# A nanobody against a DUF3572 domain-containing protein

A phenylalanine sits in the loop at the C-terminal end of the target, a DUF3572 domain-containing protein from Pseudomonadota. Its ring lies at the edge of an otherwise helical site rich in acidic side chains. All structures here were computed, and every statement about binding comes from assessing those modelled interfaces, with nothing measured.

Target sequence: MRDRDSNEDAEALALRALVWTLVEPDRAMRLLSVTGLEPHDLRARASDPTVLSAALGFLENHEPDLIACAESLGVKPEALVRAHAKLDQGEFEA

Starting nanobody: QVQLQESGGGLVQAGGSLRLSCAVSGITISNYVMYWYRQAPGKQRELVAIILKSGSTVYADSAKGRFTISRDNTKNTVYLQMDNLKPEDTAVYYCNAREVIISYWGQGTQVTVSS

The two are predicted to dock like this:
Amino acid sequence: MRDRDSNEDAEALALRALVWTLVEPDRAMRLLSVTGLEPHDLRARASDPTVLSAALGFLENHEPDLIACAESLGVKPEALVRAHAKLDQGEFEA
Amino acid sequence: QVQLQESGGGLVQAGGSLRLSCAVSGITISNYVMYWYRQAPGKQRELVAIILKSGSTVYADSAKGRFTISRDNTKNTVYLQMDNLKPEDTAVYYCNAREVIISYWGQGTQVTVSS
């Protein structure tokens, strides 16, 4: 399957990846544990680039989840890694 | 104290090769995703290459087929082999280690490619 969403913006892809992460309870708890986020942060700030970047960083740091997420979303794992790098660039602009 | 120290940059003619090294202390690089970024004067910093904890690699389009990221866990060192260099590759190259929300940066090494 070719990736025809090569121009999907990084925030939209990251949001889809965050949703996928939260579906499985043990994975969601790991996300909260390693990021320091609370369940309220996920509900109230899901569109915040720092929350989205943290979700992609979590996946990037556990490759089996990264691959599984990419497969579920119909993208290559590299797309998630590139999206993370884009969101981090915004974080380092200052 | 975590330190990332890049080396191996310099002046090279177009078509040439360089190998950058990033010697890391204070952390174990196999626990981190390791990046190479570059920044040319007046331009935004851009991704060059990534090596995941598993050893899998990801490249920016500008680097694909010419650059190779690798690591030696026993020396705690990350490398960037750059072949067929072009003047547009001229930039300061930075090593970066990330674990979810924790990030460490080196100070950079200058690469200058003359035509």

Numbering runs sequentially along each chain and does not follow an antibody scheme. In the starting model, the binder's framework residues Arg45 and Trp105 rested against that ring, target Phe92. CDR1 faced target Glu60, Asn61 and His84, and CDR2 ran from Asn61 and Glu63 across to Glu78, Val81 and Arg82. CDR3 reached Asp88 on one side and a patch around Val34 and Ala54 on the other. A script chose the changes, and each variant was built on the running best and compared with it.

## CDR3 between target Asp88 and Val34

With Arg98Lys, the binder appeared in the model to bind the target more tightly. Arg98 in CDR3 had formed a salt bridge with target Asp88. Lysine kept that bridge and also lay against His84 and Asp88, so its slimmer side chain may have fitted this space better while supplying the same charge. Elsewhere, binder Leu52 gained contact with target Glu60, binder Ser56 lost its hydrogen bond to Glu63, and binder Lys64 came near the like-charged Arg82. This variant became the running best.

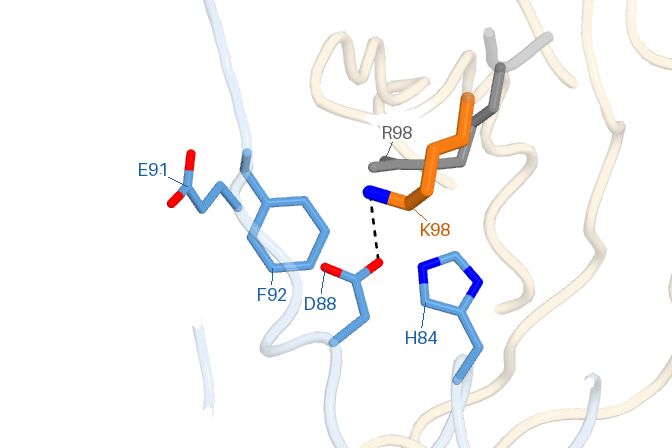
Arg98Lys beside target His84, Asp88 and Phe92, with the old side chain in gray, the new one in orange and target residues in blue. Only one of the repeated predictions is pictured each time, with dashes for its possible hydrogen bonds; only those that persist from model to model count as bonds in the text.

Per the model, Val100Leu+Ser103Lys probably impaired recognition of the target. Val100 had touched target Val34, Phe58 and Asn61, and the longer leucine lost Phe58. Position 103, also in CDR3, went from having no stable contact to forming a salt bridge with target Asp88, while binder Lys98 lost its packing against His84 and binder Tyr94 left Phe92. The new lysine may have competed with Lys98 for the same carboxylate, but neither change was tested alone. Both were dropped.

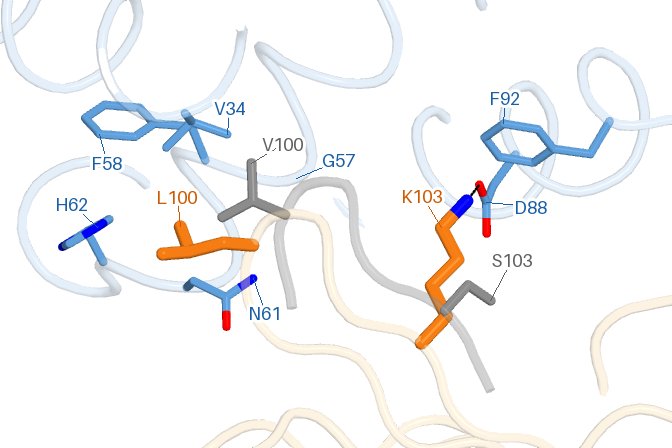
Val100Leu+Ser103Lys with target Val34, Phe58, Asn61, Asp88 and Phe92.

Per the model, Glu99Ile+Val100Ser probably boosted affinity for the target. Glu99 had only grazed target Asn61, and isoleucine made no lasting contact. Ser100 traded valine's packing for a hydrogen bond to the backbone of target Val34. In the framework, binder Tyr37 gained hydrogen bonds to the backbone of Ala85 and Asp88, although CDR2 gave up some contacts. Removing a negative charge near an acidic surface could have helped, as could the new hydrogen bonds, so the credit belongs to the pair. Both changes were carried forward.

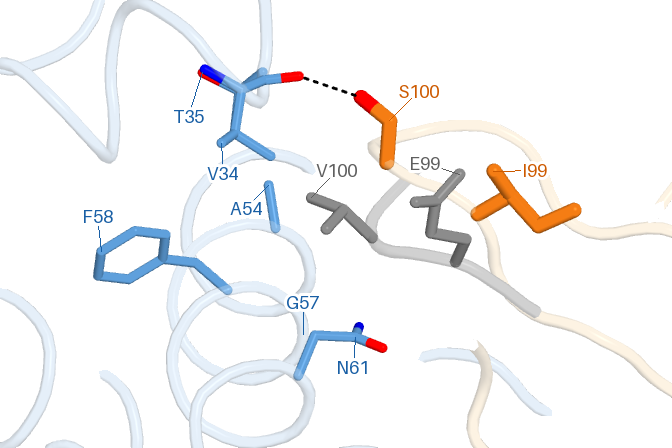
Glu99Ile+Val100Ser with target Val34, Thr35, Phe58 and Asn61.

## CDR1 facing target Glu60 and His84

Tyr32Arg+Val33Ile, compared with the running best, was predicted to reduce affinity sharply. Tyr32 had brushed target Asn61, and Val33 had sat against Glu60. The variant could not be placed reliably on the target, so there were no new contacts to interpret. The extra bulk at position 33 or the loss of the ring at 32 may have disturbed CDR1, and the pair was discarded.

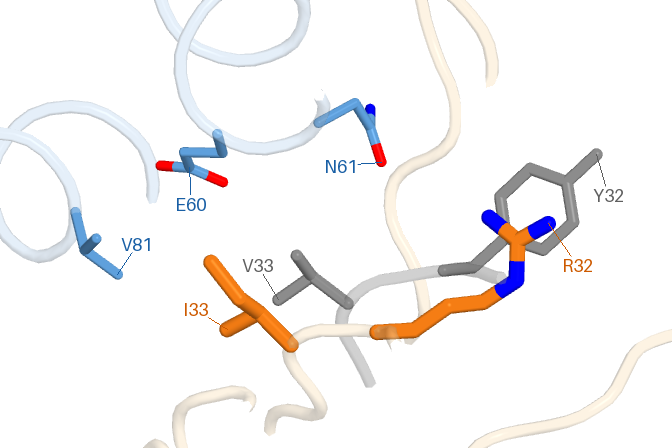
Tyr32Arg+Val33Ile near target Glu60, Asn61 and Val81.

With Tyr35Phe, the modelled binder appeared to bind the target far less tightly. Tyr35 had hydrogen-bonded to target Glu60 and His84 and lain against Ala85. Phenylalanine keeps the ring and lacks only the hydroxyl, yet the model no longer settled on a binding mode. This suggested that the hydroxyl's hydrogen bonding was central to the interface, and tyrosine stayed.

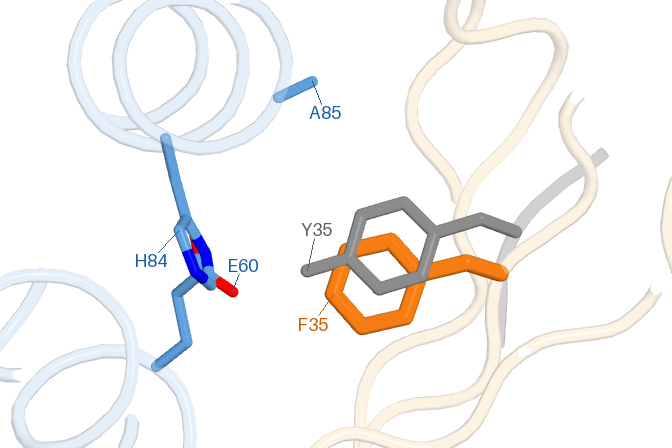
Tyr35Phe with target Glu60, His84 and Ala85.

Per the model, Tyr35Glu probably impaired recognition severely. Glutamate is polar, but it is shorter than tyrosine and, when charged, cannot donate a hydrogen bond to target Glu60. It would also bring a like charge toward that residue. No dependable complex emerged, and the change was not kept.

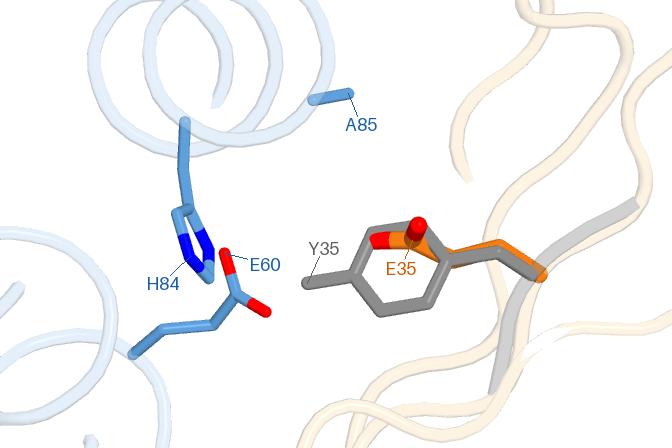
Tyr35Glu, laid onto the earlier design's pose, with target Glu60, His84 and Ala85.

## The flanks of the site and its centre

Per the model, Tyr59Arg probably lowered affinity by a large margin. Binder Tyr59 in CDR2 had hydrogen-bonded to target Arg82 through its backbone, and arginine kept the same bond. The contacts therefore did not explain the result, and the running best kept its tyrosine.

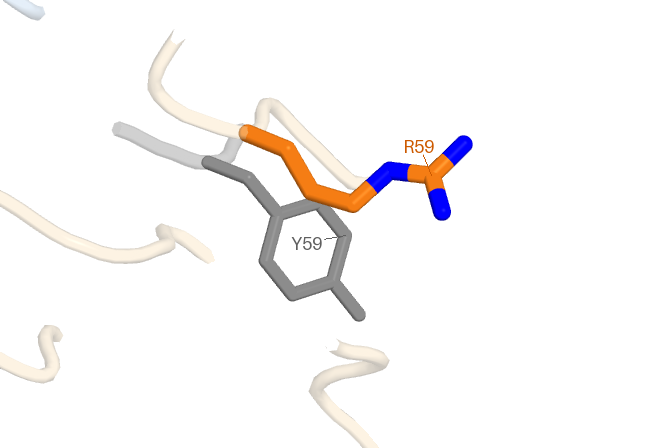
Tyr59Arg, with no target residue close enough to be drawn.

Ser103Leu, compared with the running best, was predicted to roughly preserve affinity. In the running best, Ser103 now hydrogen-bonded to target Asp88, and leucine replaced that bond with packing against the same residue. Binder Tyr37 and Lys98 lost their bonds to the Asp88 backbone, while Lys98 gained one to Ser53 and CDR2 picked up contacts with Glu60 and Val81. Gains and losses seemed to cancel, and serine was retained.

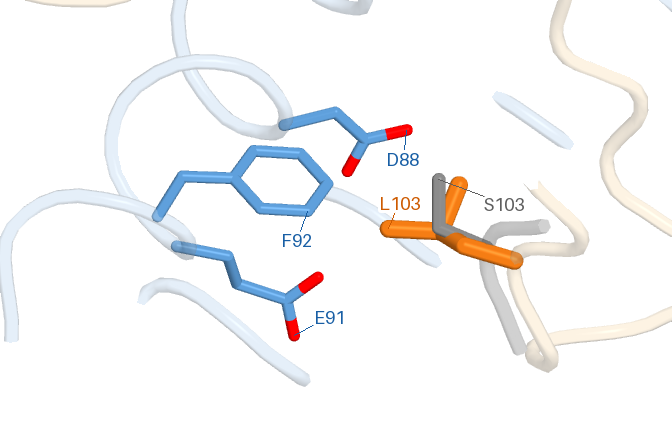
Ser103Leu with target Asp88, Glu91 and Phe92.

With Tyr35Thr, the binder appeared in the prediction to hold the target much less tightly, and its placement became uncertain. Threonine has a hydroxyl, but carries it close to the backbone, probably too far from target Glu60 and His84. Together with the phenylalanine and glutamate variants, this implied that position 35 needed both tyrosine's reach and its hydroxyl. The change was dropped.

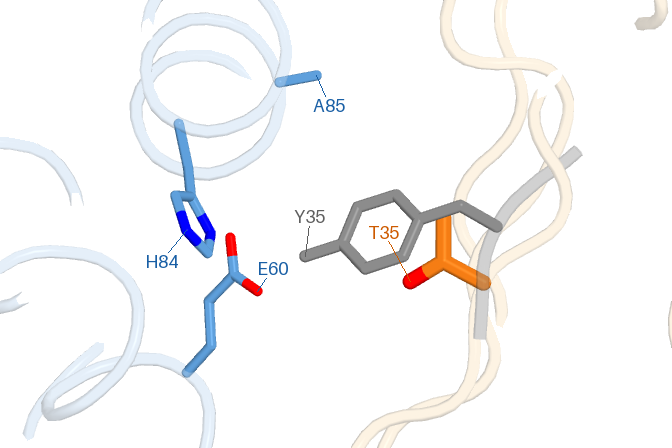
Tyr35Thr with target Glu60, His84 and Ala85.

Per the model, Ser54Lys+Ile101Tyr probably did great harm to recognition of the target. Ser54 in CDR2 had hydrogen-bonded to target Glu63, and Ile101 in CDR3 had lightly touched Thr35 and Ala54. Lysine might seem a natural partner for glutamate, but both replacements are larger and either could have crowded the interface. The model found no convincing arrangement that might have told them apart, and neither was kept.

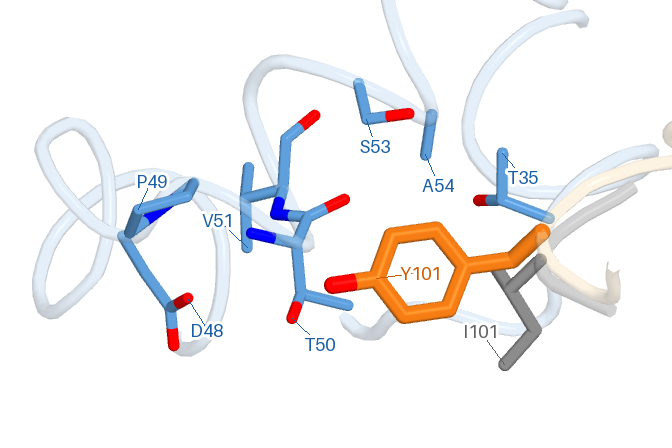
Ile101Tyr, laid onto the earlier design's pose, with target Thr35, Ser53 and Ala54 among the residues drawn.

## CDR3 against the target's C-terminal end

Per the model, Lys98Gly probably lowered affinity drastically. Lys98 had lain along target His84 and Asp88, with a salt bridge to the Asp88 side chain and a hydrogen bond to its backbone. Glycine has no side chain to do this and may also have loosened CDR3. The predicted complex became unreliable, in keeping with a need for a long, positive residue here, and lysine stayed.

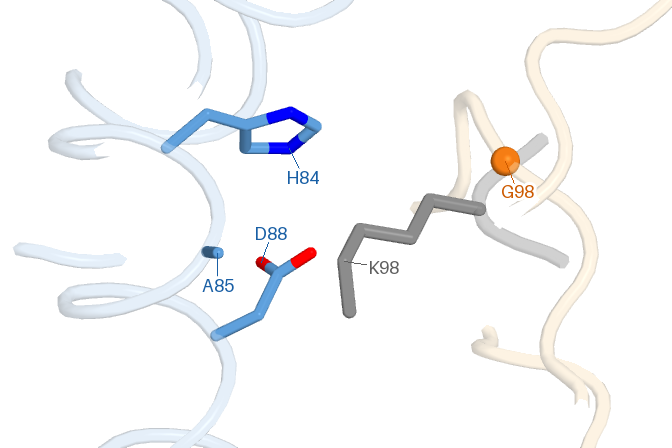
Lys98Gly with target His84, Ala85 and Asp88.

Ser103His, compared with the running best, was predicted to enhance affinity. Histidine kept serine's hydrogen bond to target Asp88 and added packing against both Asp88 and Phe92. Serine had offered only the bond and leucine only packing, so a polar ring able to do both plausibly suited this spot. The framework contacts shifted too: binder Tyr37 moved from Ala85 to Phe92, and Gln44 and Leu47 gained hydrogen bonds with Gln89. Binder Tyr35 lost its bond to His84 but kept the one to Glu60. This variant became the running best.

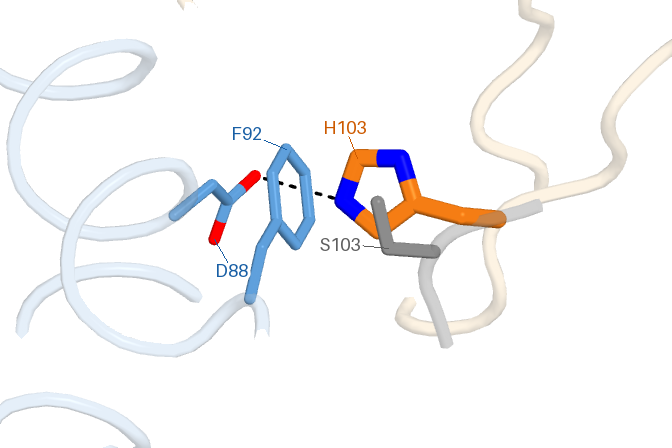
Ser103His with target Asp88 and Phe92.

## CDR2 and the centre, from target Glu60 to Asp88

With Leu52His, the binder was modelled as binding the target far less tightly. Leu52 in CDR2 had nestled against target Glu60 and Glu63, whose side chains offer nonpolar stems as well as charged tips. A flat, polar ring may have matched that surface poorly, though the model was too unsure of the complex to show how. Leucine was retained.

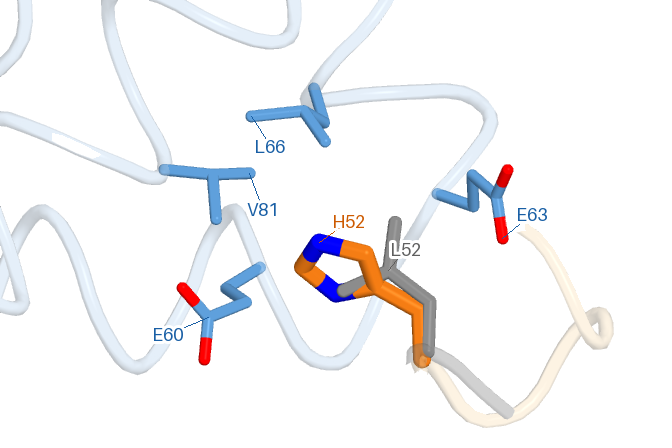
Leu52His, laid onto the earlier design's pose, with target Glu60, Glu63, Leu66 and Val81.

Per the model, Val58Leu probably weakened recognition greatly. Binder Val58 had fitted against target Glu78, Val81 and Arg82. Leucine is also hydrophobic, but it is longer and branches farther out, and it yielded no trustworthy binding mode. Shape seemed to matter here as well as nonpolar character, and valine stayed.

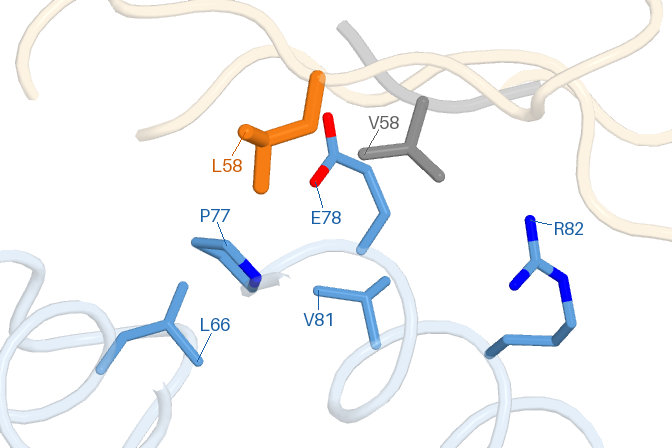
Val58Leu with target Glu78, Val81 and Arg82.

Per the model, Tyr35Ile+Lys98Ser probably cut affinity steeply. Tyr35 had supplied the hydrogen bond to target Glu60, while Lys98 had hydrogen-bonded to Ser53 and His84 and formed the salt bridge with Asp88. Isoleucine has no hydroxyl, serine is short and uncharged, and the variant could not be positioned with confidence. The result agreed with the single changes at both positions, though their shares could not be separated. The pair was discarded.

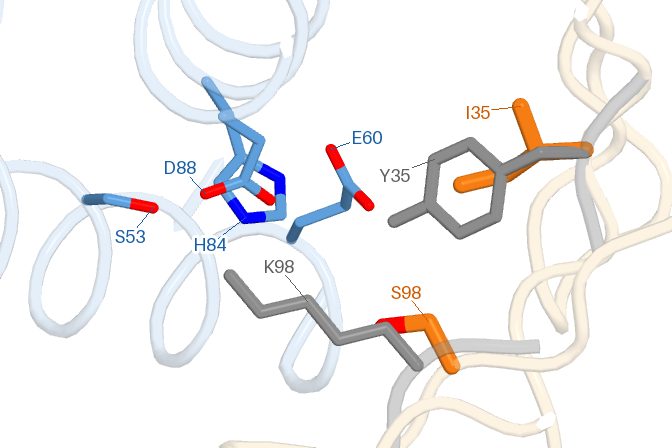
Tyr35Ile+Lys98Ser, laid onto the earlier design's pose, with target Ser53, Glu60, His84 and Asp88.

Leu52Asp+Tyr59Leu, compared with the running best, was predicted to reduce affinity heavily, and it left the binding mode unresolved. Aspartate put a negative charge where leucine had lain against target Glu60 and Glu63, making repulsion a likely factor. Leucine at 59 could in principle still make the backbone bond to Arg82, but replacing that tyrosine had been costly before, so either change may have contributed. Neither was kept.

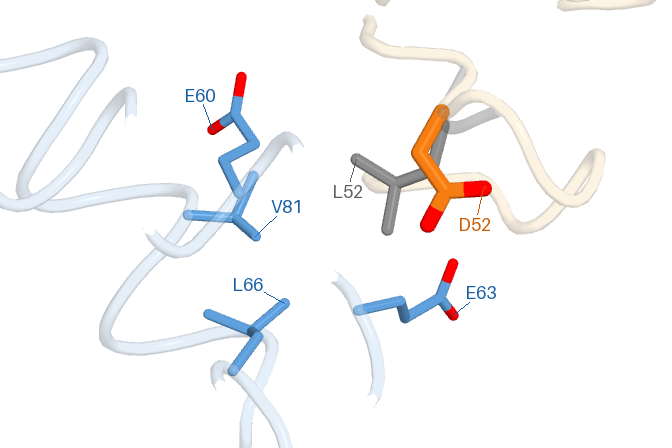
Leu52Asp, laid onto the earlier design's pose, with target Glu60, Glu63, Leu66 and Val81.

## The resulting design

The best design overall carried Arg98Lys+Glu99Ile+Val100Ser+Ser103His, all in CDR3. It was predicted to bind far better than the starting nanobody, with a confidently modelled interface.

Final nanobody: QVQLQESGGGLVQAGGSLRLSCAVSGITISNYVMYWYRQAPGKQRELVAIILKSGSTVYADSAKGRFTISRDNTKNTVYLQMDNLKPEDTAVYYCNAKISIIHYWGQGTQVTVSS

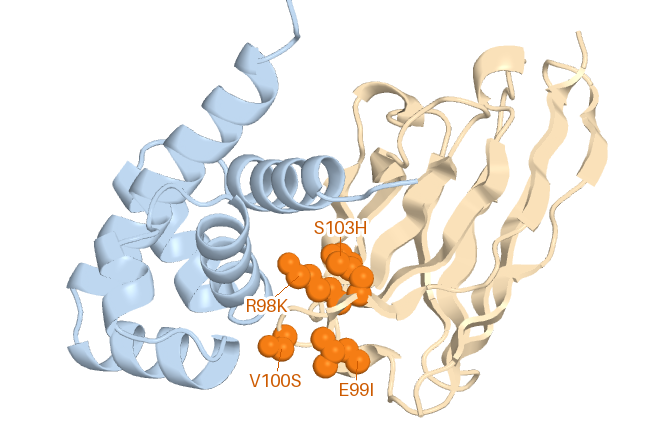
The whole final complex, with the target in pale blue, the binder in pale orange and the side chains that differ from the start as orange spheres.

## What the target wants from a binder

At the centre, the predictions favored tyrosine at binder position 35, whose hydroxyl reached target Glu60, and a long positive side chain at 98 for Asp88, with lysine ahead of arginine. At 103 they favored histidine, which bonded to Asp88 and joined framework Tyr37, Arg45 and Trp105 around target Phe92. Isoleucine at 99 and serine at 100, the latter bonding to the backbone of target Val34, were favored as a pair. In CDR2, the preference was for leucine at 52 against Glu60 and Glu63, valine at 58 against Val81 and its neighbours, and tyrosine at 59, for reasons the contacts left open.

The predictions argued against removing the hydroxyl or the reach of Tyr35, stripping the side chain from 98, enlarging Val58, or placing acidic residues opposite Glu60. Adding positive charge was no general remedy for this acidic site: variants with a new lysine or arginine at 32, 54, 59 or 103 were all predicted to bind less well, although only the change at 59 was tested alone.